# Reading a minibinder interface one mutation at a time

The starting design was a helical minibinder of 64 residues, and it could not be placed on its target with any confidence. That target was the protein annotated as "RNA signal recognition particle 4.5S RNA", or possibly one domain of it. All structures and outcomes here were computed rather than measured, so real binding may differ.

Target sequence: MEGMERYVDGFLLPIAKDKVNEYREMAQKSGEIWRELGALEYYECVGDDLDVEDMVSFKKAANASEDETVIFSWVVFESKEHRDRVNEALMSDPRIKEMMESGVEPPFDYRRMAYGGFKTLVRL

Starting binder: MSEEQKKRIDEIIEELIAEVEKAKRKGNKESIYGLAWVVVRQLRFLPSNSDSKEAVERLLEALQ

Predicted structure:
């Protein structure tokens, strides 16, 4: 009960380097839904300085090839209860149907995406 | 939209439906939440024409 502060959903996925702009356009619109449903913060980040040695890199963690980069993203909520409510609201949101537009293939493979929820351990 | 693009999109939709139904059978709420956000990210690329409309509706229904 004490320390029941912000909760974070995290995402990690490999993506072809030439698909990042397509992904950015999608992420902008999906992030707006997160925020409208009550998320406190939303970040989508693309890999930049990922070449590390003698430790697990984000490229290794995402199983990214040399032709790929990594998207690292997260969403911040007031609490786990709040995060659960936002996710439940998403599943019944009528705007989901309104977003359908084209038959262009997605710029990423969802089966390679890591997803999970995290409790705040330290916040300064 | 090409016939091949329709086929690939339909396959993605059917795979998502199967994964959602699997997660629901297991009672895995975390997987359902992740799949819901996959659906939101995918909807920008899903056709709204009549050929795929039923499949998309099945996907949204499966999420409920």
């Amino acid at each position: 009960m004490e320390g029941m502060e912000r909760y974070v959903d995290g995402f990690l996925l490999p993506i072809a380097k030439d698909k990042v702009n397509e992904y950015r356009e999608m992420a902008q619109k999906s992030g707006e839904i997160w925020r409208e449903l009550g998320a406190l913060e939303y970040y989508e980040c693309v890999g930049d300085d990922l070449d590390v040695e003698d430790m697990v890199s984000f490229k290794k963690a995402a199983n990214a090839s040399e032709d790929e980069t990594v998207i690292f993203s997260w969403v911040v909520f007031e609490s786990k209860e709040h995060r659960d409510r936002v996710n439940e609201a998403l599943m019944s949101d009528p705007r989901i149907k309104e977003m359908m537009e084209s038959g262009v293939e997605p710029p990423f493979d969802y089966r390679r995406m890591a997803y999970g929820g995290f409790k705040t351990l330290v916040r300064l | 939209m090409s016939e091949e693009q329709k086929k690939r999109i339909d396959e993605i939709i059917e795979e998502l439906i199967a994964e959602v139904e699997k997660a629901k059978r297991k009672g895995n709420k975390e997987s359902i939440y992740g799949l819901a956000w996959v659906v939101v990210r995918q909807l920008r690329f899903l056709p709204s024409n009549s050929d795929s409309k039923e499949a998309v509706e099945r996907l949204l229904e499966a999420l409920q």

Each variant was made from the best design so far, called the template.

## 1. Q5T

With Q5T, predicted binding to the target was essentially unaffected. In helix 1 of the binder, the shorter Thr5 only grazed the target's Gly103. The original glutamine had no reliable contacts to compare with, and the starting design remained the template.

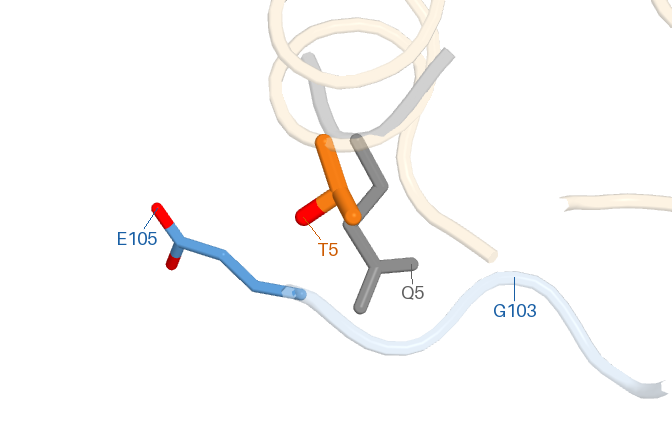
Q5T near target Gly103 and Glu105, with the old side chain in gray, the new one in orange and target residues in blue. Dashes in these pictures mark polar contacts in a single prediction; the discussion ignores those that don't recur across predictions.

## 2. R41N

Had R41N been adopted, the target would likely have been held about as tightly. The mutation replaced a long, positive side chain in helix 2 with a short, neutral amide. Neither design settled convincingly on the target, so contacts offered no explanation, and arginine stayed.

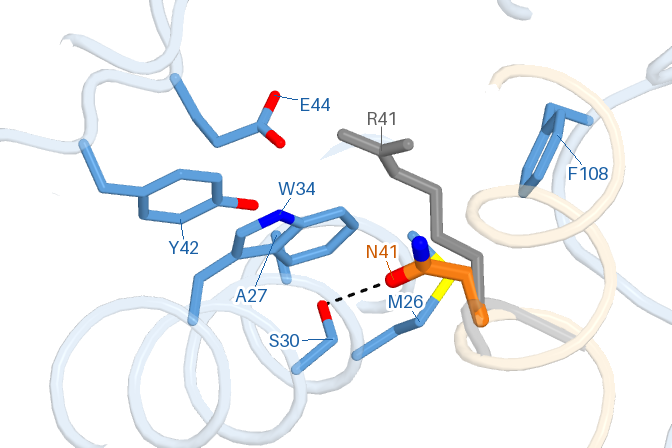
R41N with target residues including Met26, Trp34, Glu44 and Phe108.

## 3. E19V

The E19V variant's predicted affinity was roughly maintained. Valine removed a negative charge from helix 1 and just brushed the target's Tyr110. What the glutamate had been doing was uncertain, and the mutation was not kept.

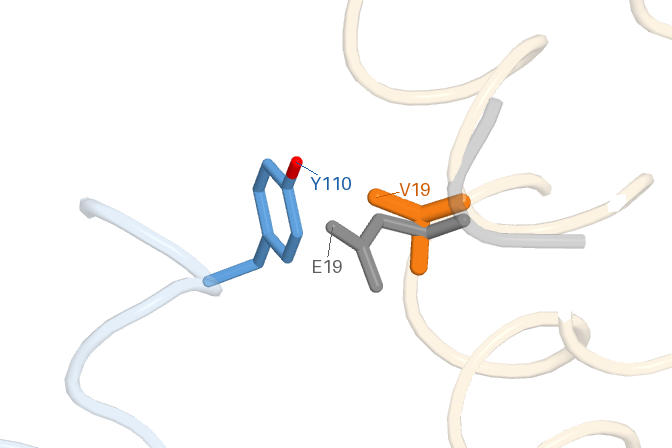
E19V beside target Tyr110.

## 4. W37K

Computed affinity after W37K stood below that of the template. Helix 2 exchanged a broad aromatic ring for a flexible, charged chain. Losing hydrophobic surface may have been the cost, but neither design had a trustworthy placement to confirm it. The binder kept Trp37.

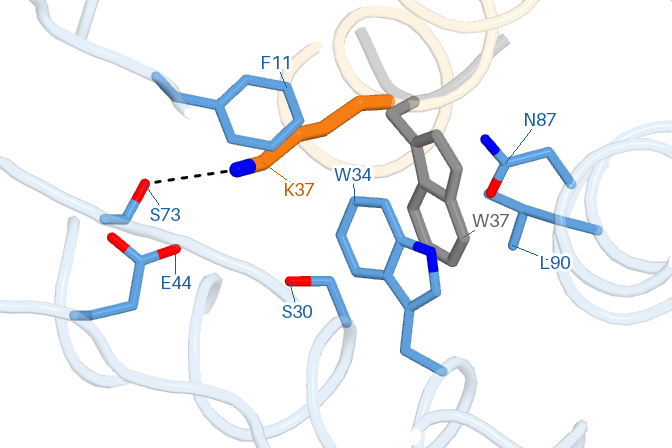
W37K among target residues including Phe11, Trp34, Asn87 and Leu90.

## 5. R44Y

R44Y gave what was predicted to be a far better binder than the template. Whereas the Arg44 design had no dependable position, Tyr44 in helix 2 packed between a target helix (Glu25, Met26 and Lys29) and the target's Met99, Glu101 and Ser102. Its backbone also hydrogen-bonded to the backbones of those last two loop residues, with a further bond to Ser102.

The ring probably suited the methionines and the nonpolar stems of the charged residues around it. Arginine has the same backbone groups, so tyrosine presumably helped those hydrogen bonds by seating the helix. R44Y was carried forward into the template.

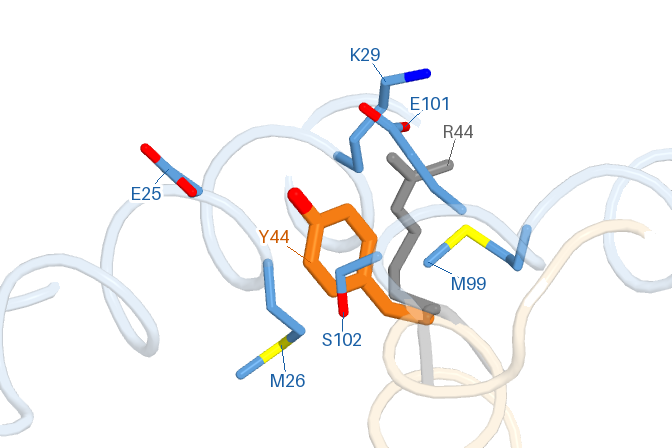
R44Y with target Glu25, Met26, Lys29, Met99, Glu101 and Ser102.

## 6. Q42Y

When Q42Y was examined, predicted binding was enhanced. Gln42 in helix 2 had rested against the target's Pro106 and Phe108. Tyrosine kept both contacts, reached target Tyr110 and hydrogen-bonded to the backbone at Phe108 and Tyr110. A ring tipped with a hydroxyl seemed well matched to a loop offering both nonpolar side chains and accessible backbone.

Other contacts shifted too: binder Leu43 gained packing with target Ile96, for example, while binder Ile12 lost it with target Pro106. The template now carried both Q42Y and R44Y.

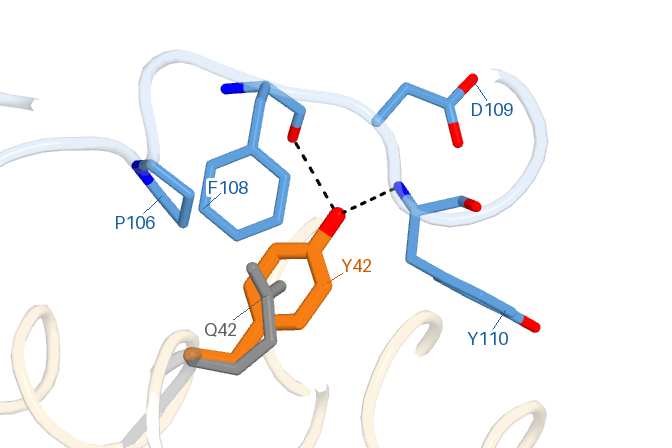
Q42Y beside target Pro106, Phe108, Asp109 and Tyr110.

## 7. E30T

With E30T in place, the target was expected to be held about equally tightly. Glu30 in helix 2 had formed a salt bridge with the target's Arg83, whereas threonine leaned on the target's Tyr115. Either the new packing compensated or the bridge had been worth little. The template was unchanged.

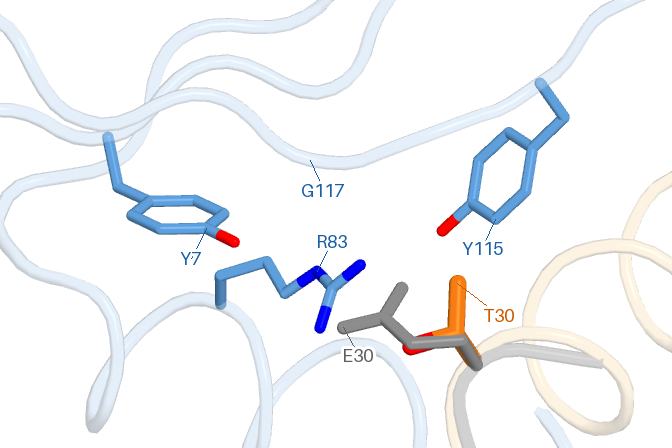
E30T with target Tyr7, Arg83, Tyr115 and Gly117.

## 8. L46V

The L46V variant's modelled affinity held steady. In the loop after helix 2, both residues touched the target's Met100 and made a backbone hydrogen bond with its Glu101. Valine added one to target Ser102, but binder Tyr44 and Phe45 each lost a backbone bond. This looked like an even trade, and leucine was retained.

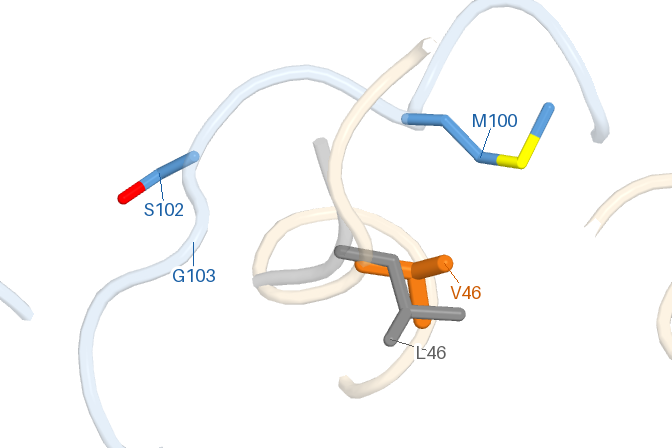
L46V near target Met100, Ser102 and Gly103.

## 9. V38Y

Predicted affinity after V38Y stood level with the template's. Val38 in helix 2 had contacted only the target's Tyr110, while the larger tyrosine also reached its Phe108, Asp109 and Met113.

However, binder Tyr42, one helical turn away, lost its packing against Phe108 and its hydrogen bonds to the target backbone. The two tyrosines may have competed for the same loop, cancelling any gain. Val38 stayed.

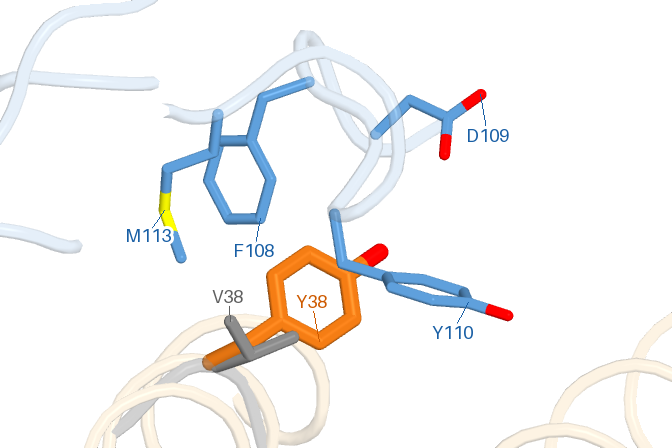
V38Y with target Phe108, Asp109, Tyr110 and Met113.

## 10. A36V

A36V made for a poorer predicted binder than the template. Ala36 in helix 2 had sat against the target's Met91, and valine touched its Leu90 as well. Nearby, though, binder Ile32 came off target Met91, binder Tyr33 left target Tyr115, and binder Trp37 lost its hydrogen bond to target Asn87. The branched side chain probably disturbed a close fit, and it was not kept.

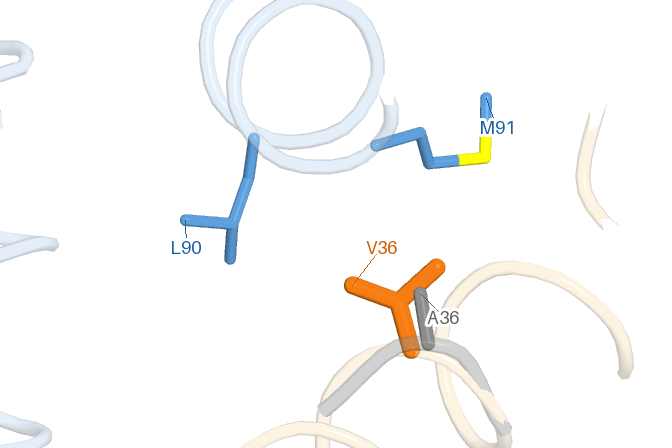
A36V beside target Leu90 and Met91.

## 11. L16A

With L16A, modelled binding was diminished. Leu16 had reached from helix 1 to pack against the target's Tyr110, which alanine scarcely met. Some packing by binder Tyr33, Ala36 and Arg41 also disappeared, although new contacts formed elsewhere. Leucine's length seemed useful for covering the aromatic ring, and it remained in the template.

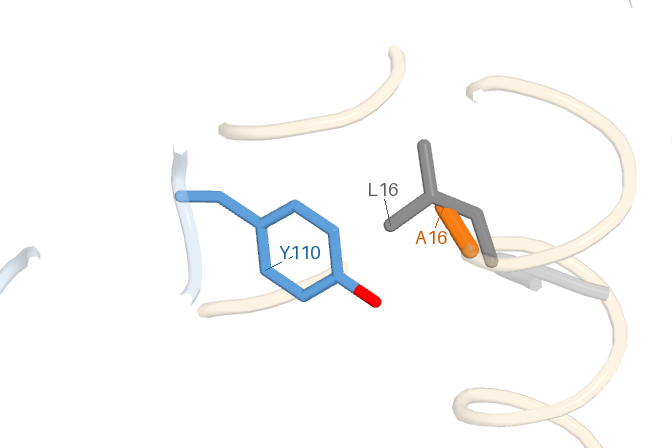
L16A next to target Tyr110.

## 12. G34V

Had G34V been adopted, the target would have been held far more weakly, according to the prediction. Gly34 in helix 2 had made only glancing contact with the target's Tyr115, yet with valine the binder could no longer be placed reliably.

Having no side chain, glycine may have allowed a close approach that valine blocked. A position with little contact does not necessarily have room to spare. Gly34 was kept.

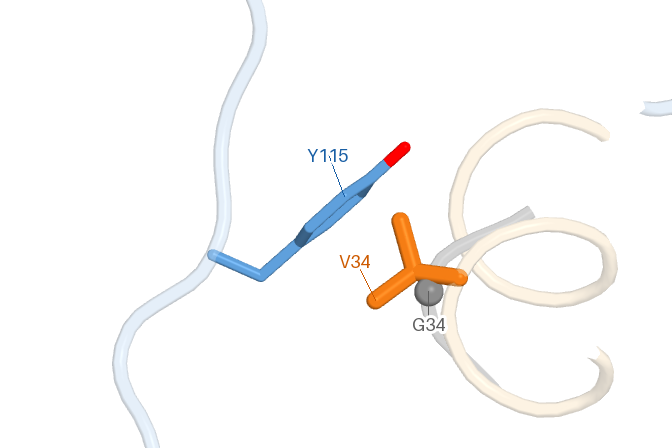
G34V near target Tyr115, with the variant laid onto the template's pose.

## 13. L43Q

The L43Q variant's predicted affinity decreased. Leu43 in helix 2 had packed against the target's Ile96, while glutamine only skimmed that residue and the adjacent Lys97. Binder Val40 also lost its contact with target Met99, and binder Tyr44 its packing and backbone bond with target Glu101. A polar amide was probably a poor partner for this hydrophobic patch, and leucine stayed.

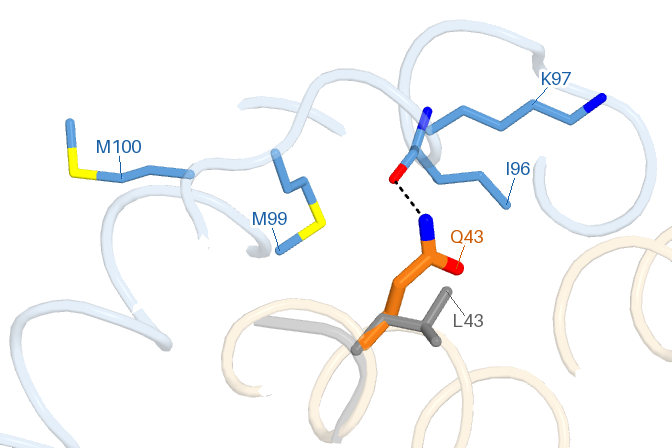
L43Q with target Ile96, Lys97, Met99 and Met100.

## 14. R41K

Computed affinity after R41K was about level with that of the template. Arg41 in helix 2 had lain against the target's Met26, Trp34 and Phe108 and formed a salt bridge with its Glu44. Lysine preserved all of this and added a hydrogen bond to target Tyr23. Either long, positive side chain appeared to fit, and the template kept arginine.

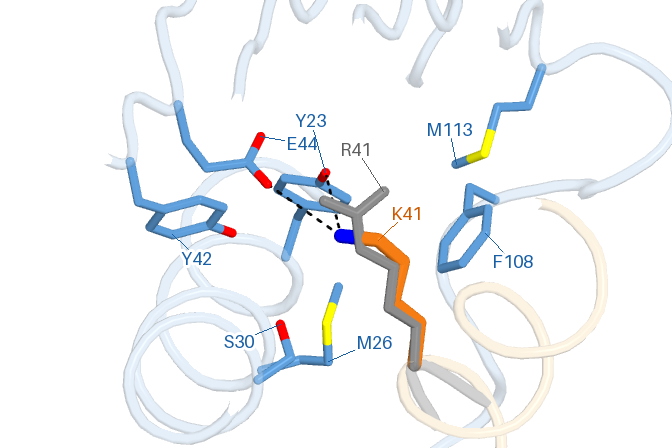
R41K among target residues including Tyr23, Met26, Glu44 and Phe108.

## 15. E19D

E19D gave a binder predicted to be on par with the template. Glu19 in helix 1 had formed a salt bridge with the target's Arg111. The shorter aspartate instead packed against and hydrogen-bonded to target Tyr110. Together with the neutral E19V result in the starting design, this suggested a tolerant position. The mutation was not carried forward.

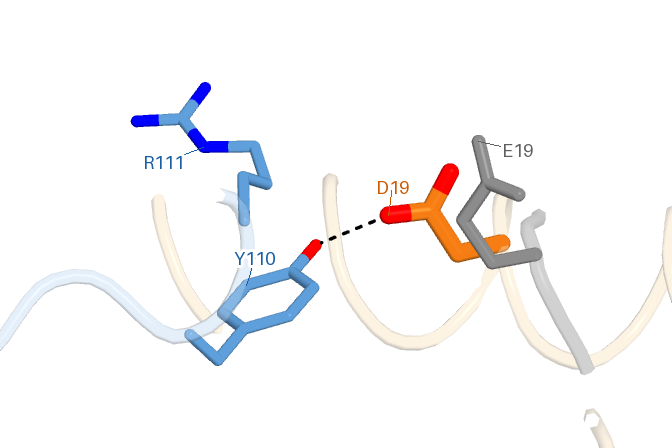
E19D beside target Tyr110 and Arg111.

## 16. Y44V

When Y44V was examined, predicted binding was greatly diminished. At this helix 2 position, valine still touched the target's Met26 and Lys29. It lost tyrosine's contacts with target Glu25, Met99, Glu101 and Ser102, including the backbone hydrogen bonds, and binder Leu46 came away from target Met100.

Hydrophobicity alone was apparently not enough, as valine seemed too short to bridge the target's helix and loop. Tyr44 stayed.

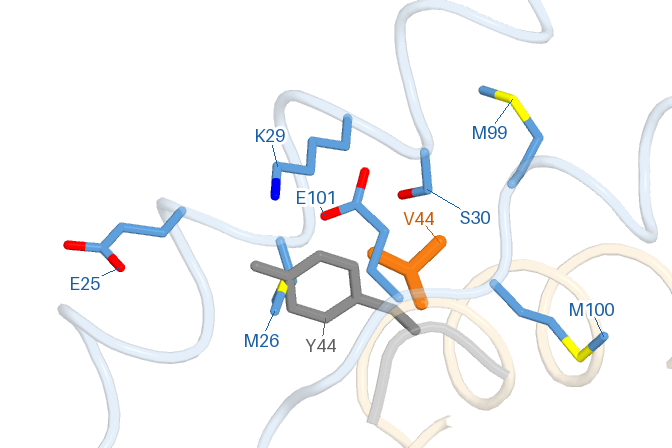
Y44V with target residues including Glu25, Met26, Lys29, Met99 and Glu101.

## The resulting design and what the predictions favored

The best design was the starting sequence plus Q42Y and R44Y. It had a confidently modelled interface and was predicted to bind far better than the start.

Final binder: MSEEQKKRIDEIIEELIAEVEKAKRKGNKESIYGLAWVVVRYLYFLPSNSDSKEAVERLLEALQ

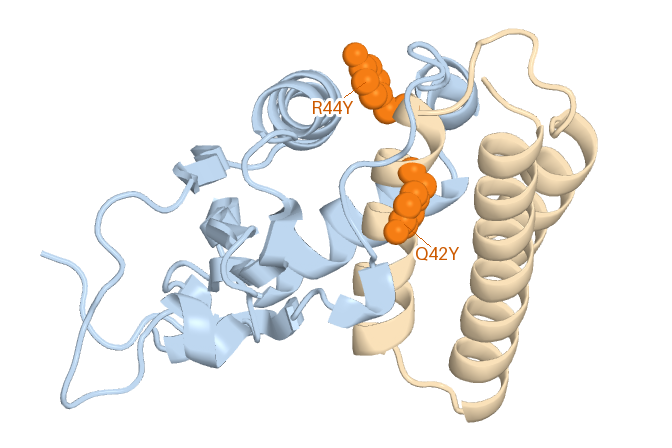
The final complex, with the target in pale blue, the binder in pale orange and the Q42Y and R44Y side chains as orange spheres.

The predictions favored an interface carried by binder helix 2, with aromatic side chains engaging the target's long loop. Binder position 44 did best with tyrosine, spanning from target Met26 to the stretch around Glu101, and far worse with arginine or valine. Binder position 42 benefited from a tyrosine that combined packing with hydrogen bonds to the target backbone.

Around these, the predictions favored keeping the binder's large hydrophobic residues: Trp37 against target Ile33, Trp34 and Leu90, Leu43 against target Ile96, and Leu16 against target Tyr110. They also favored staying small at binder Gly34 and Ala36.

Binder positions 19, 30, 38 and 46 tolerated the replacements tried, as did position 5 in the starting design. At binder position 41, arginine and lysine both paired with target Glu44, although a need for that charge was never established.

The changes to avoid, by these predictions, were adding bulk at binder position 36 and especially 34, trimming 16, putting a charged or polar chain at 37 or 43, and giving up the ring at 44.